An isoleucine ends the target, a bacteriocin immunity protein from Bacillaceae, offering a hydrophobic side chain and exposed backbone oxygens beside a largely helical site. The binder was an antibody Fv, numbered here sequentially along each chain. None of these antibodies was made or assayed; their structures and binding effects are predictions.

Target: MTSEHLLAAYQTLWLNRSFAPKQSMTSEDQLREAILKDLRDEMTHPRVRQTPYVKYHLGIKRILNSSLSSDEKVALTSLYTNLLDSCI

Starting design and first baseline: VH: EVQLVQSGAEVKKPGASVKVSCKASGYTFTDHPMHWVRQAPGQGLEWIGYIFLPLDTITYRRKFQGRVTMTADTSTSTVYMELSSLRSEDTAVYYCARLKTAFDDDDSDSYWGQGTLVTVSS VL: DVQVTQSPSSLSASVGDRVTITCRSSQSDSLLSGYILQSWYLHKPGKAPQLLIYEASKRASGVPDRFSGSGSGTDFTLTISSLQPEDFATYYCQQRPSKLITFGQGTKVEIK

This is the structural model for those sequences.
């Protein structure tokens, strides 16, 4: 499964988000940046942001409740888990 | 204020063990990993590992695997680092540190203990 | 294991000089986690390390604007635009590939 495929799959989980590629970023880096922004709750006002652990739980639920394939779900949940662990 | 207060200097013989304590105050102790870093005389900073209790995560640099043990006592907000089978090259100042994570507020800092000198000599 | 190499290992400079220190990691397993978790520290004898730069380019609280950081991937740079007498110290690059923290060997900056 390519990073381009997985990025596209991740983007389908979001109804109201615009994803614009950055110059010179690989699909892998774009995907990791998007997930990290979700874990940091960057779309929420700083004073009322949820913790990364709450965001992780919500992200996993979004992935598991989706129509994505089992392979896509495993890859995305692994990436959420690895980013949380590496960034604490 | 965040404060990390470490136990006092230690002198040990080769082959012994040392246990250094780090008492945290000024924040919710279990909300952040605690790191250990050492500096030998004339050398740079060397990361040893970290402990993060909510996820039962303990991670050591491979070099120290098998010789280092990190534990915590949540009732006293204290982390311990024990290093066994000491050698002369383990002579160093040992620091505990709460390092800035990707999830901390921008105005958060890194916080370091005062350091504990461990001297290993015959 | 990951190696992080700083360059130069030491330098002598005059007050007012522009100083540049580079940091390169031997591992490139994640570009995003590279810069997000990349930091620079200042360390003086008898004191704890002090955070200068986090996320490759953000200044820590109270750090003067003469300090700046840049870079991505495995290559990062700390710049001191106009060296001051209080900037005599050893500077450490920190990178965090995966869960592991690796410091560079340090750069000692001496004021002439």
């Amino acid at each position: 499964m390519t990073s381009e495929h997985l990025l596209a799959a991740y983007q389908t989980l979001w109804l109201n988000r615009s994803f614009a590629p950055k110059q010179s970023m690989t699909s892998e880096d774009q995907l990791r940046e998007a997930i990290l922004k979700d874990l940091r709750d960057e779309m929420t006002h700083p004073r009322v942001r949820q913790t990364p652990y709450v965001k992780y739980h919500l992200g996993i639920k979004r992935i598991l409740n989706s129509s994505l394939s089992s392979d896509e779900k495993v890859a995305l949940t692994s990436l959420y888990t690895n980013l949380l662990d590496s960034c604490i | 204020e965040v404060q990390l207060v470490q136990s006092g200097a230690e002198v040990k013989k080769p082959g012994a063990s040392v246990k250094v304590s780090c008492k945290a105050s000024g924040y919710t102790f279990t909300d952040h990993p605690m790191h250990w870093v050492r500096q030998a005389p004339g050398q740079g900073l060397e990361w040893i590992g970290y402990i993060f209790l909510p996820l039962d995560t303990i991670t050591y640099r491979r070099k120290f695997q098998g010789r280092v043990t990190m534990t915590a006592d949540t009732s006293t907000s204290t982390v311990y680092m024990e290093l066994s089978s000491l050698r002369s090259e383990d002579t160093a100042v040992y620091y505990c540190a709460r390092l800035k994570t990707a999830f901390d507020d921008d105005d958060s800092d890194s916080y370091w203990g005062q350091g504990t000198l461990v001297t290993v000599s015959s | 294991d990951v190696q992080v190499t700083q360059s130069p290992s030491s330098l002598s400079a005059s007050v007012g000089d522009r100083v540049t220190i580079t940091c390169r990691s031997s591992q490139s397993d994640s570009l995003l986690s590279g810069y997000i978790l990349q930091s620079w520290y200042l360390h003086k004898p008898g004191k704890a390390p002090q955070l200068l730069i986090y996320e490759a380019s953000k200044r820590a609280s109270g750090v003067p604007d003469r300090f700046s950081g840049s870079g991505s991937g495995t290559d990062f740079t700390l710049t001191i635009s106009s060296l001051q007498p209080e900037d005599f110290a050893t500077y450490y690059c920190q990178q965090r590939p995966s869960k592991l923290i690796t410091f560079g060997q340090g750069t000692k900056v001496e004021i002439k």

## Mutant 1

Heavy-chain F103W came with light-chain L37T/E55Y. F103, in CDR-H3, had filled a pocket formed by target L36, L39, R40, P52, L84, C87 and I88. L37 had touched target C87, and E55 had formed a salt bridge with target R40.

The mutations were predicted to destabilize the complex greatly, leaving no reliable pose. Tryptophan may have been too bulky, although losing the charge pair could also have mattered.

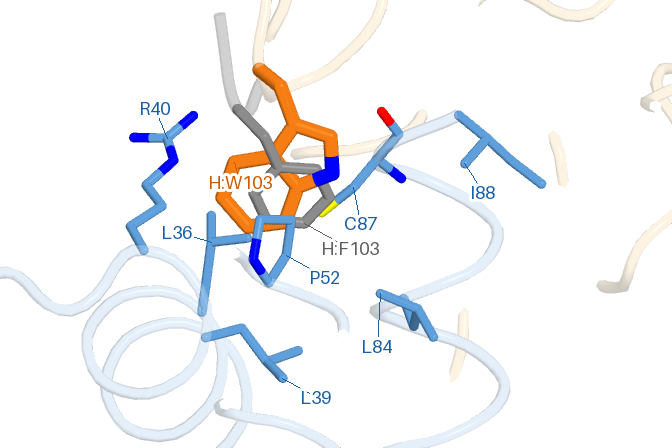
Heavy-chain F103W among target L39, P52 and L84, with the old side chain gray, the new orange and the target blue. Only one of the repeated predictions is pictured each time, with dashes for its possible hydrogen bonds; the text goes by what most predictions agree on, which may be fewer bonds.

## Mutant 2

Heavy-chain T101Q/F103M and light-chain R96K changed the pocket residue and two neighbors of target I88: T101 had packed against it, and R96 had hydrogen-bonded to its backbone.

Severe destabilization was predicted, and the antibody could not be placed confidently. Flexible methionine perhaps filled the pocket less well than a flat ring, but no mutation was isolated.

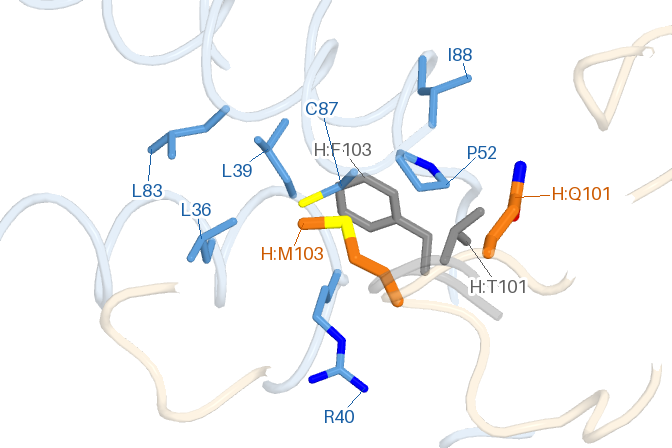
Heavy-chain T101Q/F103M near target P52, C87 and I88.

## Mutant 3

Heavy-chain A102L was paired with light-chain L31E. The backbone of A102 had hydrogen-bonded to target R40 and C87, while L31 had grazed target D29.

This pair was predicted to destabilize the complex sharply. No dependable pose emerged, so repulsion between the glutamate and target D29 remained a guess.

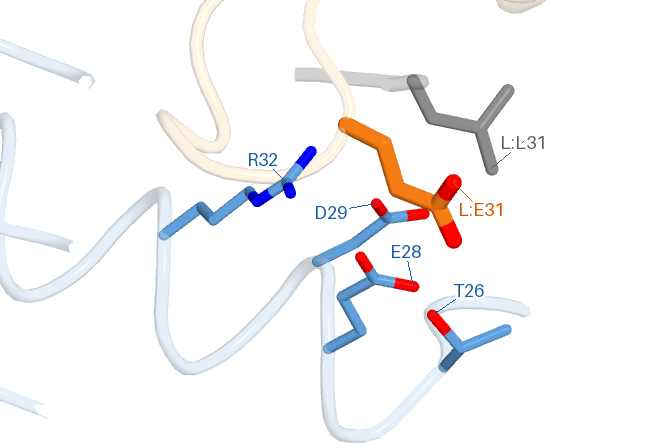
Light-chain L31E overlaid on the baseline pose near target D29 and R32.

## Mutant 4

Heavy-chain T101N/D107N accompanied light-chain L32T. T101 had rested on target I88 and L32 on target R32; D107 had no lasting contact.

The combination was predicted to stabilize the complex and became the baseline. N101 still met target I88, while T32 only brushed target R32. These contacts did not explain the gain.

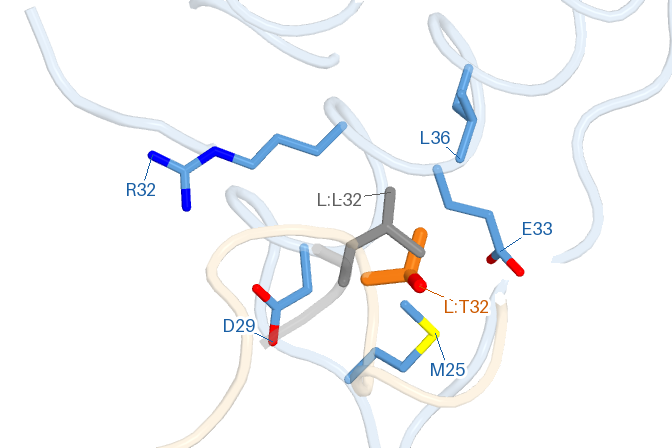
Light-chain L32T beside target R32 and E33.

## Mutant 5

Heavy-chain Y50N joined light-chain L31G/I36R. Y50 had skimmed target D85 and I88, L31 now grazed target L83, and I36 had packed against target L36.

The prediction was a strongly destabilized complex. N50 and R36 found no steady partners, G31 brushed target R32, and light-chain Y35 took over against target L36. Removing hydrophobic side chains from CDR-L1 probably suited these target leucines poorly.

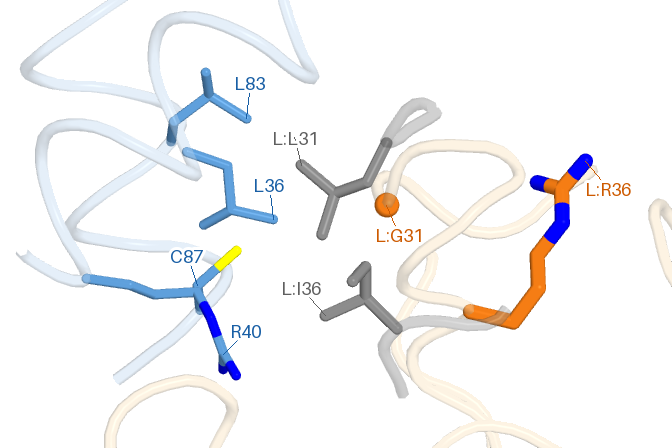
Light-chain L31G/I36R near target L36 and L83.

## Mutant 6

Heavy-chain P33T/N101E replaced two residues lying against target I88, and light-chain T32A shortened one at the edge of target R32.

Together they were predicted to destabilize the complex severely, with no trustworthy pose. The glutamate may have been repelled by the target's terminal carboxylate.

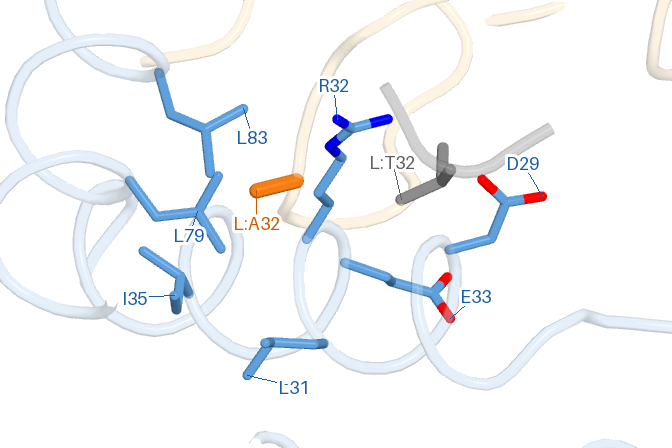
Light-chain T32A overlaid on the baseline pose near target R32 and E33.

## Mutant 7

Heavy-chain D106G and light-chain P97Y altered CDR3 residues that had no regular contact with the target.

Destabilization of the complex was predicted. Y97 just reached target S86; light-chain Y35 gained target R32, L83 and S86, while light-chain I36 lost target L36. Glycine may have loosened CDR-H3, but the contacts gave no clear cause.

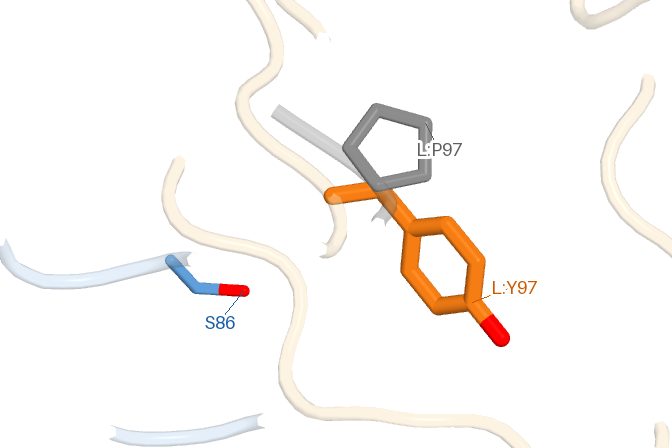
Light-chain P97Y beside target S86, with the baseline overlaid on the new pose.

## Mutant 8

Heavy-chain Y50G came with light-chain L31D/K99H. Y50 had lightly touched target D85 and I88, L31 had grazed target L83, and K99 had lain against target D85 and S86.

A large destabilization was predicted, and the pose was uncertain. Plausibly, mostly neutral histidine suited the acidic target D85 less well than lysine.

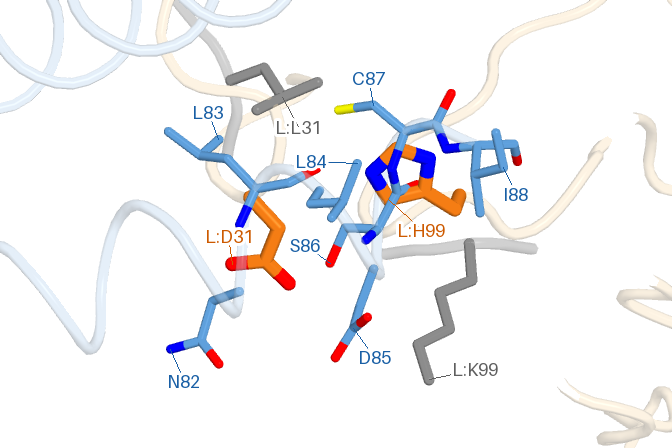
Light-chain L31D/K99H overlaid on the baseline pose near target L83, D85 and S86.

## Mutant 9

In light-chain Y35M/R96T, the original tyrosine had brushed target E33, and the arginine had hydrogen-bonded to the backbone of target I88.

The pair was predicted to destabilize the complex greatly, giving no credible pose. Threonine was probably too short to reach the target's terminus.

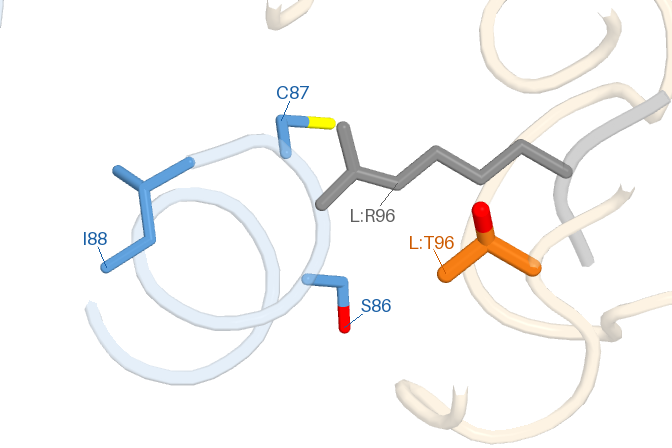
Light-chain R96T near target C87 and I88.

## Mutant 10

Heavy-chain P54L, in CDR-H2, and light-chain G34S, in CDR-L1, replaced residues without steady target partners.

Predicted to stabilize the complex, both were carried into the baseline. L54 packed against target Y53, and S34 grazed target E33. Light-chain L31 and Y35 replaced light-chain I36 and heavy-chain F103 against target L36. At target R32, light-chain T32 gained packing and light-chain S30 lost a backbone hydrogen bond. Either leucine's cover of the aromatic ring or the CDR-L1 rearrangement could have helped.

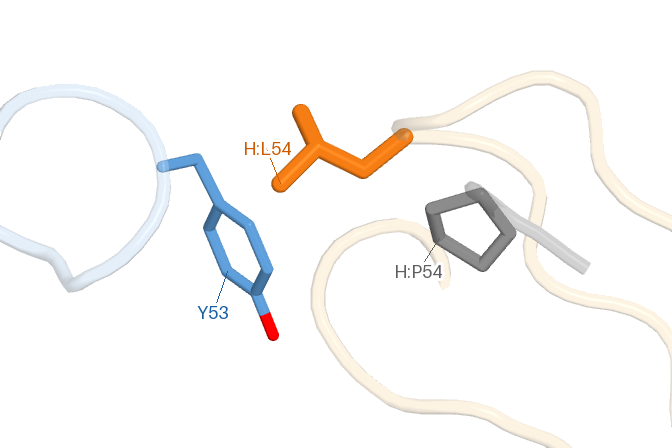
Heavy-chain P54L beside target Y53.

## Mutant 11

Light-chain S30D/P97Y/L100P changed three residues that lacked persistent target contacts in the baseline.

Stabilization of the complex was predicted, and this mutant became the baseline. Y97 hydrogen-bonded to target R32 and met target S86 through packing and a backbone hydrogen bond; D30 and P100 made no steady contact. Light-chain L31 gained target L83, while light-chain S33 and Y35 hydrogen-bonded to target D29 and R40, respectively. Since P97Y also appeared in mutant 7, its value apparently depended on the surrounding loops.

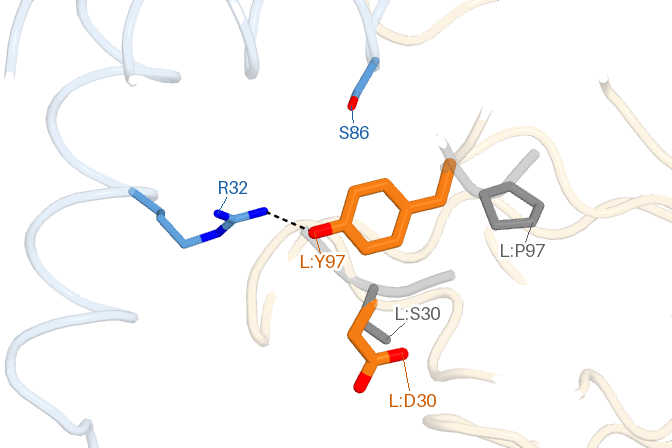
Light-chain S30D/P97Y with target R32 and S86.

## Mutant 12

Heavy-chain L54F accompanied light-chain Y35F/K99R. L54 had covered target Y53. Y35 had hydrogen-bonded to target R40 and E42, and K99 to the backbone of target D85 and I88.

These mutations were predicted to destabilize the complex. F54 and R99 preserved the old contacts, whereas F35 kept its packing but lost its hydrogen bonds, making the missing hydroxyl the likeliest cause. Heavy-chain N101 also left target C87, and light-chain Y97 lost its bond to target S86.

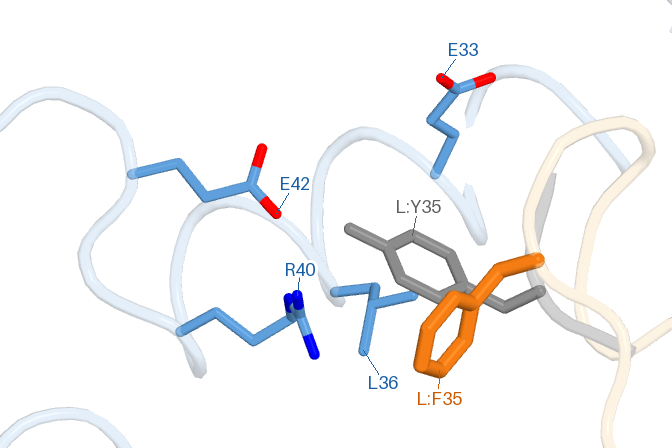
Light-chain Y35F near target L36, R40 and E42.

## Mutant 13

Heavy-chain A102D and light-chain K99N replaced the alanine bonded to target R40 and C87 and the lysine bonded to target D85 and I88.

The complex was predicted to be much less stable, with no convincing pose. Aspartate may have buried a charge against target C87, and asparagine lacked lysine's reach and charge.

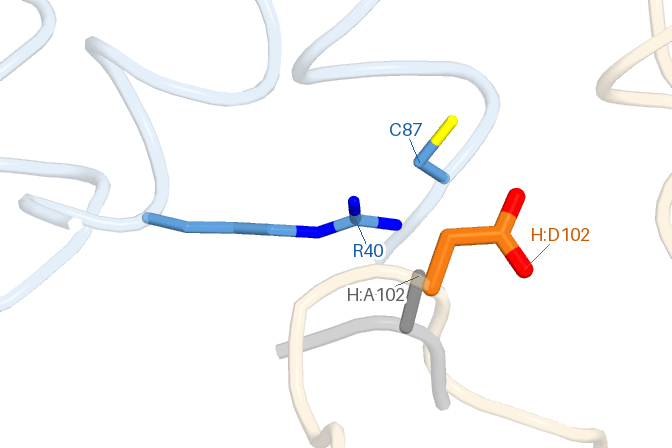
Heavy-chain A102D beside target R40 and C87.

## Mutant 14

Heavy-chain A102L joined light-chain S33N/K99Q. A102 had held target R40 and C87, S33 had hydrogen-bonded to target D29, and K99 had reached target D85 and I88.

The set was predicted to destabilize the complex strongly. The pose shifted: L102 kept alanine's contacts, but Q99 disengaged, N33 bonded to target R32 instead, and light-chain L31 left target L36 and L83. Leucine's bulk, also present in mutant 3, or the lost lysine may have displaced the antibody.

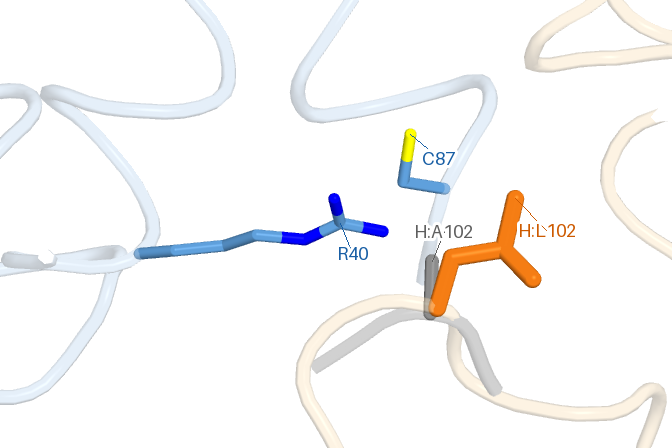
Heavy-chain A102L beside target R40 and C87.

## Mutant 15

Heavy-chain L54F/F103V changed the leucine on target Y53 and the phenylalanine in the pocket.

Marked destabilization of the complex was predicted. F54 stayed on target Y53, but V103 no longer reached target L39, L84 or I88. Light-chain S33 and Y97 lost hydrogen bonds to target D29 and R32, although heavy-chain Y50 gained target I88. Valine probably left the pocket underfilled.

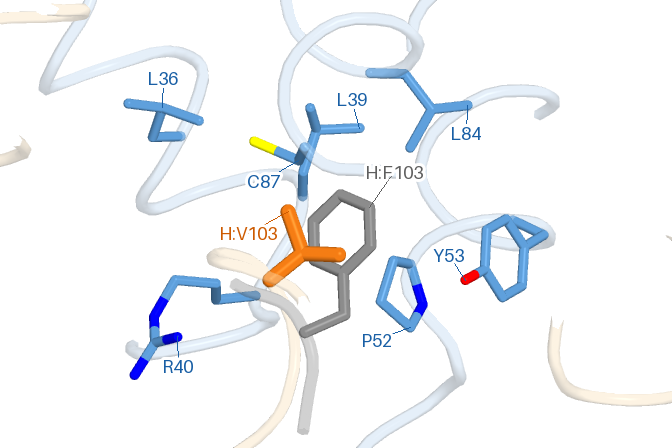
Heavy-chain F103V among target L39, P52 and L84.

## Mutant 16

Heavy-chain D31W/L55D came with light-chain S34Y. D31 had no steady partner, L55 had rested on target Y53, and S34 had hydrogen-bonded to target E33.

They were predicted to destabilize the complex severely, and no reliable pose resulted. Aspartate likely made a poor cover for an aromatic ring, and tyrosine may have crowded target E33.

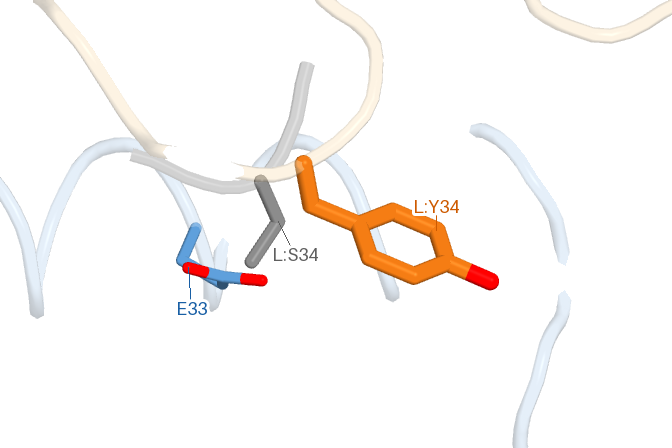
Light-chain S34Y overlaid on the baseline pose beside target E33.

## Mutant 17

Heavy-chain P33K/F52Y/L54Y altered a hydrophobic cluster: P33 had touched target I88, L54 target Y53, and F52 both.

The prediction was a greatly destabilized complex of uncertain geometry. A charge and two hydroxyls perhaps made this surface too polar or crowded.

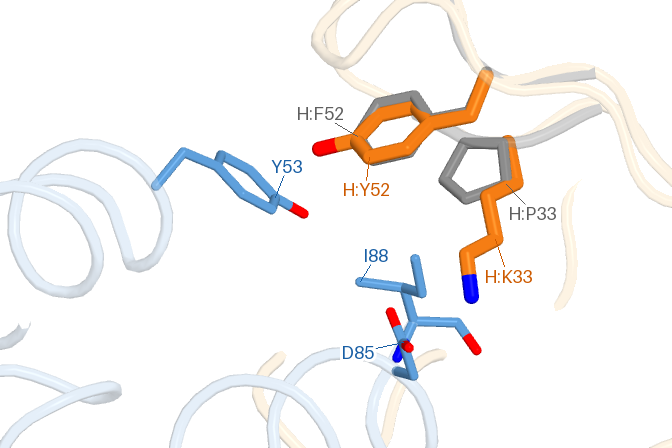
Heavy-chain P33K/F52Y overlaid on the baseline pose near target Y53 and I88.

## What the target wanted

Mutant 11 was the best design, predicted to form a far more stable complex than the start. It carried heavy-chain P54L/T101N/D107N and light-chain S30D/L32T/G34S/P97Y/L100P.

Final design: VH: EVQLVQSGAEVKKPGASVKVSCKASGYTFTDHPMHWVRQAPGQGLEWIGYIFLLLDTITYRRKFQGRVTMTADTSTSTVYMELSSLRSEDTAVYYCARLKNAFDDDNSDSYWGQGTLVTVSS VL: DVQVTQSPSSLSASVGDRVTITCRSSQSDDLTSSYILQSWYLHKPGKAPQLLIYEASKRASGVPDRFSGSGSGTDFTLTISSLQPEDFATYYCQQRYSKPITFGQGTKVEIK

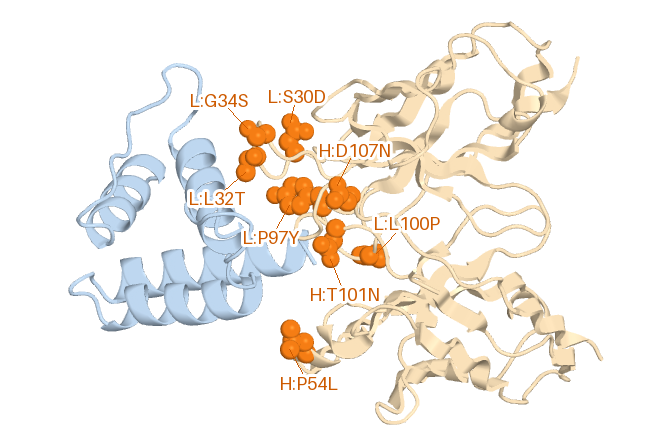
The final complex, with the target pale blue, the antibody pale orange and mutated side chains as orange spheres.

Because mutations always came in groups, preferences at single positions remained inferences. On the heavy chain, the predictions favored phenylalanine at 103 for the pocket, a small alanine at 102 with its backbone bonded to target R40 and C87, and nonpolar P33, F52, L54 and L55 around target Y53 and I88.

On the light chain, they favored long, positive side chains at 96 and 99 for the target's terminal backbone, and hydrophobic L31 on target L36 and L83. Small, polar S33 and S34 suited target D29 and E33. Tyrosine supplied both packing and hydrogen bonds, with Y35 bonding to target R40 and E42 and, given suitable neighbors, Y97 to target R32 and S86.

The predictions disfavored combinations that replaced the pocket phenylalanine, enlarged the adjacent alanine, shortened those positive side chains, removed the light-chain Y35 hydroxyl or put charges on hydrophobic contacts.